Researcher: An arginine sits among aromatic side chains on a helical face of our target, the bacterial YubB ferredoxin-like domain-containing protein.

The target sequence is: MVPEIITSKIEEWITRVLDVPNSKFGGIAPCPHARKAWFDGNIEVKMWKDFGSFRYDKWEKEVTIYVMDPYISADFLSQMAKNYNKLYPDYLFLEEHPDLVEDVGGFVVNQGELILLIVQERKHLEEARDKLQRTTYYENWTPEMKERIIER

The starting nanobody is: QVQLQESGGGLVQAGGSLRLSCAASGNTSNILETGWYRQAPGKEREFVASIFEGGLTDYADSVKGRFTISRDNAKNTVYLQMNSLKPEDTAVYYCAVARATERRSPDDFAYWGQGTQVTVSS

A model of the two together, with the target as the first chain:
């Protein structure tokens, strides 16, 4: 059972940061469609349990967000994501951690408090990314950020 | 094409220790995760511990602080050190490995061991 305060913080992040047109992203929202996906019920939020329980989980929604233990380090979470990207090649696992700052041209995209592991189908995301490559969306992204998020 | 051989089970008094071994042979180069699971009579199989390539580990809440998973890459063997054993730890313990998949495995893990009985007497 996910506490309502956690889902409220995720909703605030989506509606105030992620799905808001931004000049640092070429006038495009950092995550276009995130607002619609959230309110249409296409984003599921779950509390993380352990590796074994995770292997039996099913990803029936467009996006699944796992809320991680608040003491997990950024390095641990990044190693988790890296391992799961190898284990489940049809999916993309992205970490969100207060210590992994996502700054694009001076605009901080981070939620900033919650520790999250975000799962979605790789094919759908890669198609969206191909369209964004023809814009100025990535112009302010650092090489490290592109490697961590896009080139996984 | 991976064969798993478990060993180290047996009977032990509460408070005691056992060390389980899972030796892998065959085509072992593509194993990304090795895990221990257990099943008590009349219960569903449950997660105990796992270790990823690169050494990342995790544990079920019921065994944290008592059990330690480790790997000897030279021997292709994963160990489960079980300390402070309780009667509730009585089960058949299974070793399992996971490999990369194009999707989540719909039916089973890549390979499972035959199981080794652990019995903890009070």

How do they meet?

Modeller: Every structure and outcome here is computed, and none is measured. Numbering runs sequentially along each chain, with no antibody scheme. The target's Arg55 forms a salt bridge with the binder's Glu33 and, along with Tyr56, lies against the binder's Phe109. In CDR2, Phe52, Leu56 and Asp58 cover a patch that includes the target's Phe51, Phe76, Met80 and Tyr84.

Researcher: Each step is a swap in the binder, judged against the current lead, initially this design. What is the expected effect of Arg104 to Ser, in CDR3?

Modeller: It is expected to diminish binding. Arg104 rests against the target's Tyr88, whereas the serine variant has no reliable pose. Losing that contact may matter, but the cause is uncertain.

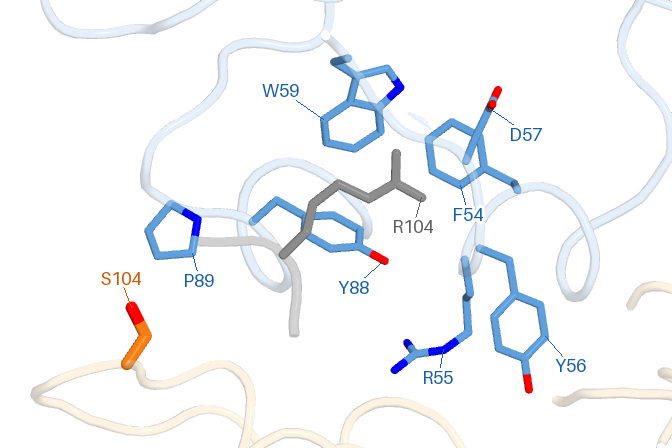
Arg104 to Ser, overlaid on the earlier pose near the target's Tyr88 and Pro89, with the old side chain gray, the new one orange and target residues blue. Dashes in these pictures mark polar contacts in a single prediction; a bond that most other predictions lack is treated as absent in the text.

Researcher: Is the nanobody a worse binder after Arg103 to Asn, next door?

Modeller: Yes, it is predicted to bind worse. Arg103 only grazes the target's Asp90, and with asparagine the complex cannot be placed confidently. Perhaps the positive charge helps near that acid. The starting design remains the current lead.

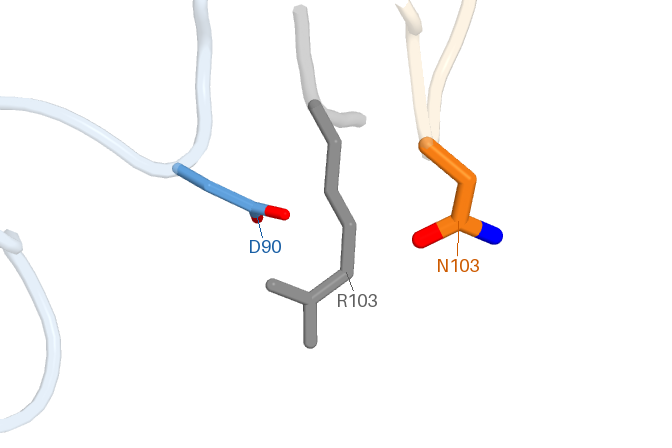
Arg103 to Asn, overlaid on the earlier pose near the target's Asp90.

Researcher: Should I expect Ala110 to Leu, also in CDR3, to boost binding?

Modeller: Yes, a boost is predicted. Alanine makes no lasting contact, while leucine reaches the target's Arg55, plausibly covering the nonpolar stem of that side chain. The binder's Asp107 also gains a salt bridge to the target's Lys58. This becomes the current lead.

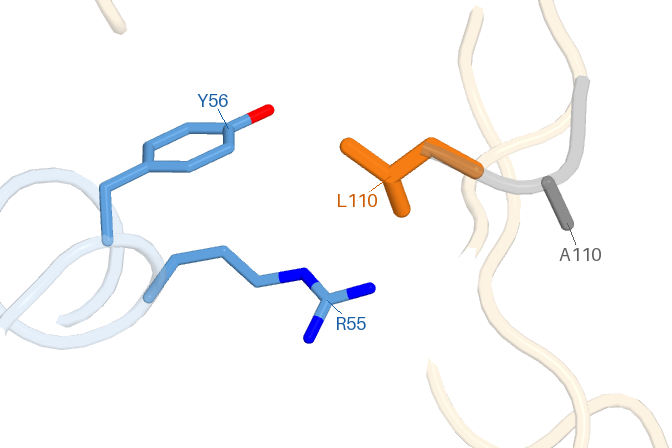
Ala110 to Leu beside the target's Arg55 and Tyr56.

Researcher: What verdict would you give Thr101 to Gly, in the same loop?

Modeller: Unfavourable, as predicted binding goes down. Threonine just brushes the target's Pro89, and glycine makes a backbone-to-backbone hydrogen bond with its Lys86. However, the binder's framework Phe47 shifts from the target's Asp50 to Phe51, while the binder's Phe52 loses Phe51 and its Asp58 stops packing against Asp50. Those losses seem to outweigh the new bond, so the swap is dropped.

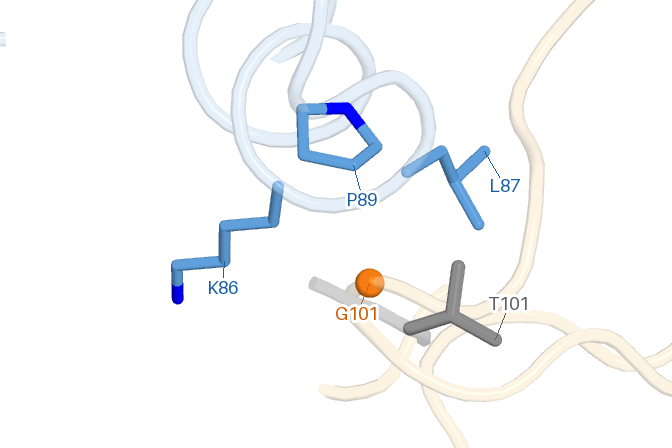
Thr101 to Gly near the target's Lys86, Leu87 and Pro89.

Researcher: Is binding gained or reduced with Asp107 to Ser, in CDR3?

Modeller: Reduced, in the prediction. The aspartate pairs with the target's Lys58, while the shorter, uncharged serine finds no steady partner. The lost salt bridge is the likely cost, and Asp107 stays.

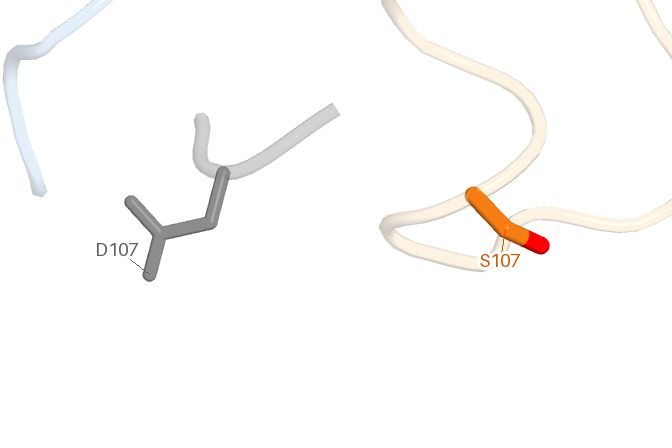
Asp107 to Ser, with the old binder overlaid on the new pose and no target residue close enough to draw.

Researcher: Does Leu110 to Phe leave affinity intact?

Modeller: No, predicted affinity drops sharply. Leucine nestles against the target's Arg55, but phenylalanine yields no trustworthy pose. With alanine also doing less well, I infer that this spot suits a medium aliphatic side chain better than a broad, rigid ring. Leucine stays.

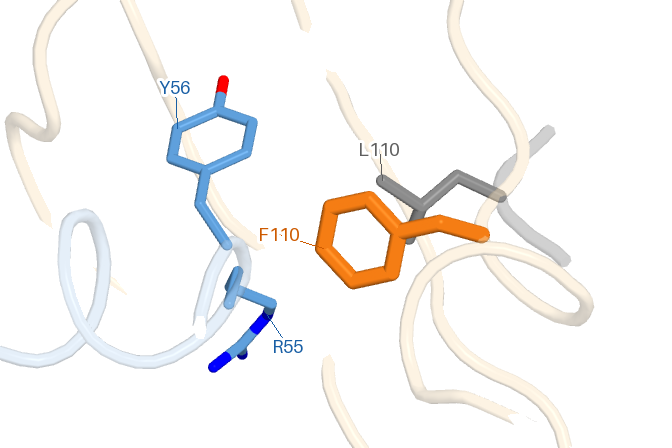
Leu110 to Phe near the target's Arg55 and Tyr56.

Researcher: What should Leu56 to Arg, in CDR2, do to binding?

Modeller: It is expected to diminish binding greatly. The binder's Leu56 sits among the target's Phe51, Phe76, Gln79 and Met80, and the arginine variant has no dependable placement. Putting a charge into such a hydrophobic patch is probably costly, and the current lead holds.

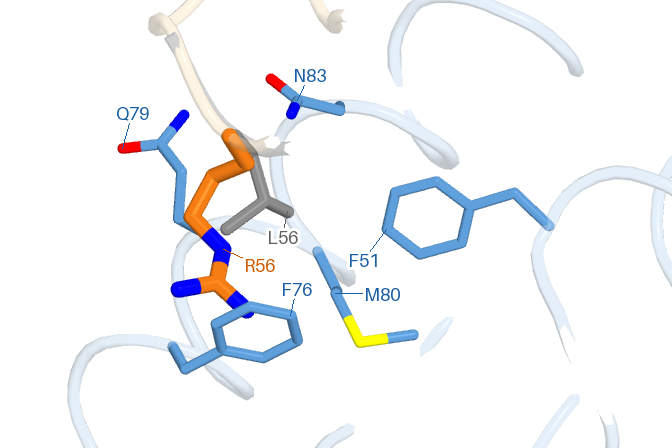
Leu56 to Arg, overlaid on the earlier pose among the target's Phe51, Phe76, Gln79 and Met80.

Researcher: Is it a worse binder than the current lead after Asp108 to Trp, in CDR3?

Modeller: Yes, it is predicted to bind far worse. Asp108 has only marginal contact with the target's Arg55, and tryptophan leaves the pose unresolved. The bulky ring may not fit, or the acid may support the loop. The contacts cannot say which, and the swap is discarded.

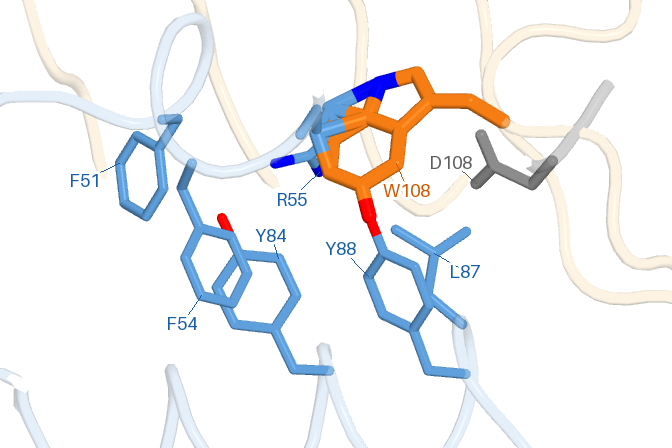
Asp108 to Trp near the target's Arg55, Tyr84, Leu87 and Tyr88.

Researcher: Should I expect a boost from its neighbour, Phe109 to Glu?

Modeller: Yes, the prediction makes a boost likely. In the current lead, Phe109 only skims the target's Arg55, and glutamate has no persistent contact. Elsewhere, the binder's Phe47 gains packing on the target's Phe51. Replacing an underused ring may let the binder settle better, though the contacts offer only a partial explanation. This becomes the current lead.

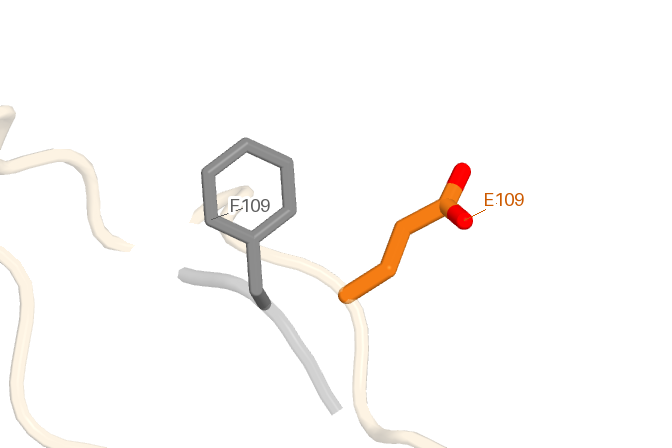
Phe109 to Glu, with no target residue close enough to draw.

Researcher: What is your verdict on Ala98 to Gln, near the start of CDR3?

Modeller: Strongly unfavourable, with predicted binding far down. Alanine lightly touches the target's Arg55 and Leu87, whereas glutamine hydrogen-bonds to the former and packs against the latter. The binder's Tyr37 also bonds to Arg55, and its Pro106 meets Leu87 and Tyr88. These gains do not explain the decline, although the larger side chain might strain the loop. Alanine stays.

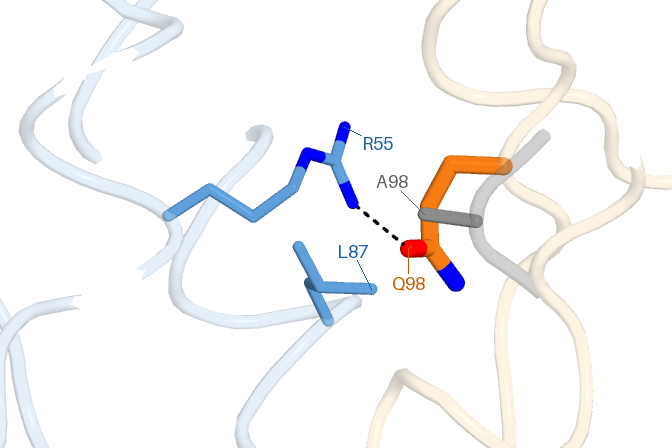
Ala98 to Gln beside the target's Arg55 and Leu87.

Researcher: Is binding gained or reduced with Arg104 to Asn?

Modeller: Neither, as it is predicted to be about the same. Arginine leans on the target's Tyr88, and asparagine keeps no regular contact. That packing therefore looks dispensable here, which cautions against blaming its loss alone for the serine result in the starting design. The current lead keeps arginine.

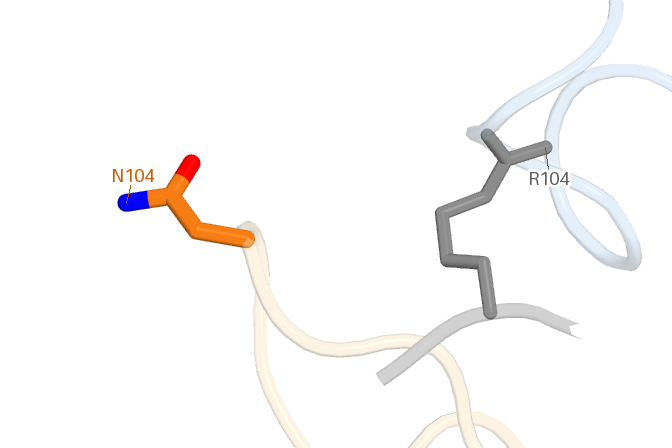
Arg104 to Asn, with the old binder overlaid on the new pose and no target residue close enough to draw.

Researcher: Does Arg104 to Trp leave affinity intact?

Modeller: No, computed affinity falls steeply. Tryptophan keeps arginine's contact with the target's Tyr88 and adds Pro89, so the contacts do not account for the fall. A large, rigid ring may be awkward at this edge of the site, and it is not kept.

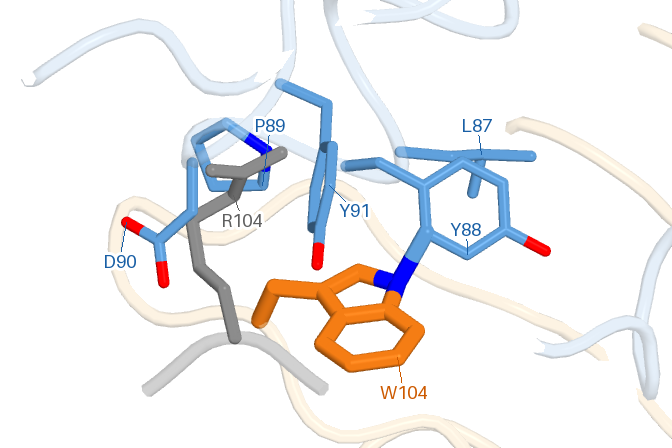
Arg104 to Trp near the target's Tyr88, Pro89 and Asp90.

Researcher: What effect is expected from Pro106 to Val, also in CDR3?

Modeller: Essentially no effect is expected. Proline scarcely meets the target's Arg55, while valine lies against its Trp59 and Tyr91. Valine suits those aromatic neighbours, but giving up proline's rigidity may offset the benefit. The current lead is unchanged.

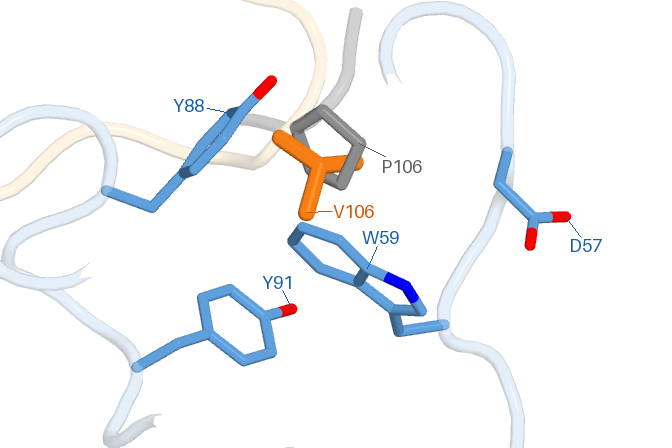
Pro106 to Val near the target's Trp59 and Tyr91.

Researcher: Is the nanobody a worse binder after Gly54 to Asp, in CDR2?

Modeller: No, it is predicted to bind better. Glycine has no stable contact, whereas aspartate hydrogen-bonds to the target's Asn83. A carboxylate is a good partner for that amide, and it probably secures the polar rim of the hydrophobic patch. This becomes the current lead.

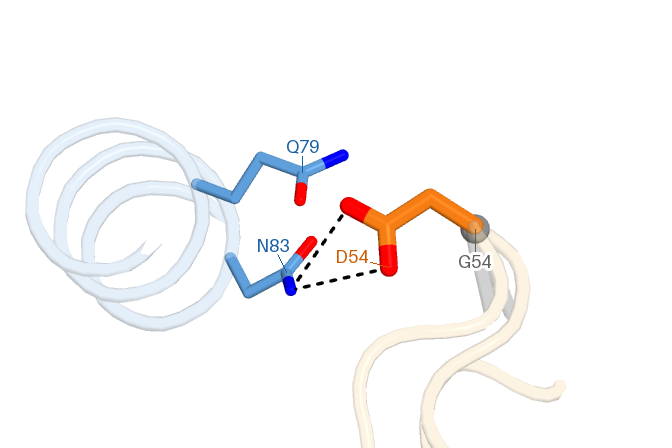
Gly54 to Asp beside the target's Gln79 and Asn83.

Researcher: Should I expect Arg104 to Lys to boost binding?

Modeller: No, expect about the same predicted binding. In the current lead, Arg104 lies against the target's Pro89 and Asp90 and forms a salt bridge with the latter. Lysine keeps the charge but only grazes Tyr88, Asp90 and Tyr91, suggesting that this particular bridge adds little. Arginine stays.

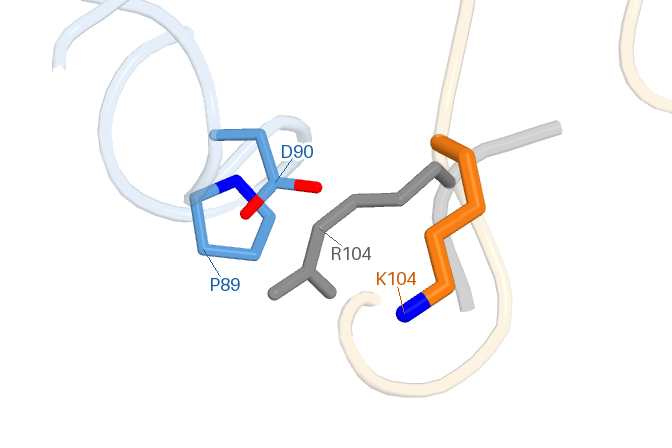
Arg104 to Lys near the target's Pro89 and Asp90.

Researcher: Which design comes out best overall?

Modeller: The one carrying Ala110 to Leu, Phe109 to Glu and Gly54 to Asp. It is predicted to bind far better than the start, with moderate confidence in its interface.

Its sequence is: QVQLQESGGGLVQAGGSLRLSCAASGNTSNILETGWYRQAPGKEREFVASIFEDGLTDYADSVKGRFTISRDNAKNTVYLQMNSLKPEDTAVYYCAVARATERRSPDDELYWGQGTQVTVSS

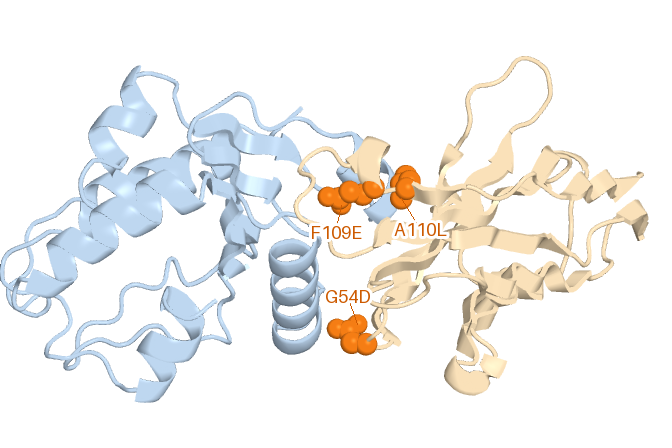
The whole final complex, with the target pale blue, the binder pale orange and side chains that differ from the start as orange spheres.

Researcher: So what does this target want from a binder?

Modeller: The predictions favour a hydrophobic CDR2 core with polar edges. The binder's Leu56 covers the target's Phe51, Phe76, Gln79 and Met80, and its Phe52 meets Phe51, Asn83, Tyr84 and Leu87. Around them, the binder's Asp54 bonds to the target's Asn83, and its Asp58 to the backbone of Phe51. The binder's Phe47 and Leu32 flank this core, against the target's Asp50 and Gly52, and Lys86 and Leu87, respectively.

In the binder's CDR3, they favour leucine at 110 against the target's Arg55, glutamate over phenylalanine at 109, and a small residue at 98. Thr101, Arg103 and Asp107 are worth keeping, although the Asp107 salt bridge is not among the final contacts. Position 104 tolerates arginine, lysine or asparagine, though serine fares worse in the starting design.

They disfavour arginine at binder position 56, glutamine at 98, and bulky aromatics at 104, 108 or 110. Extra contacts alone are a poor guide to predicted binding, especially when they disturb the CDR2 core.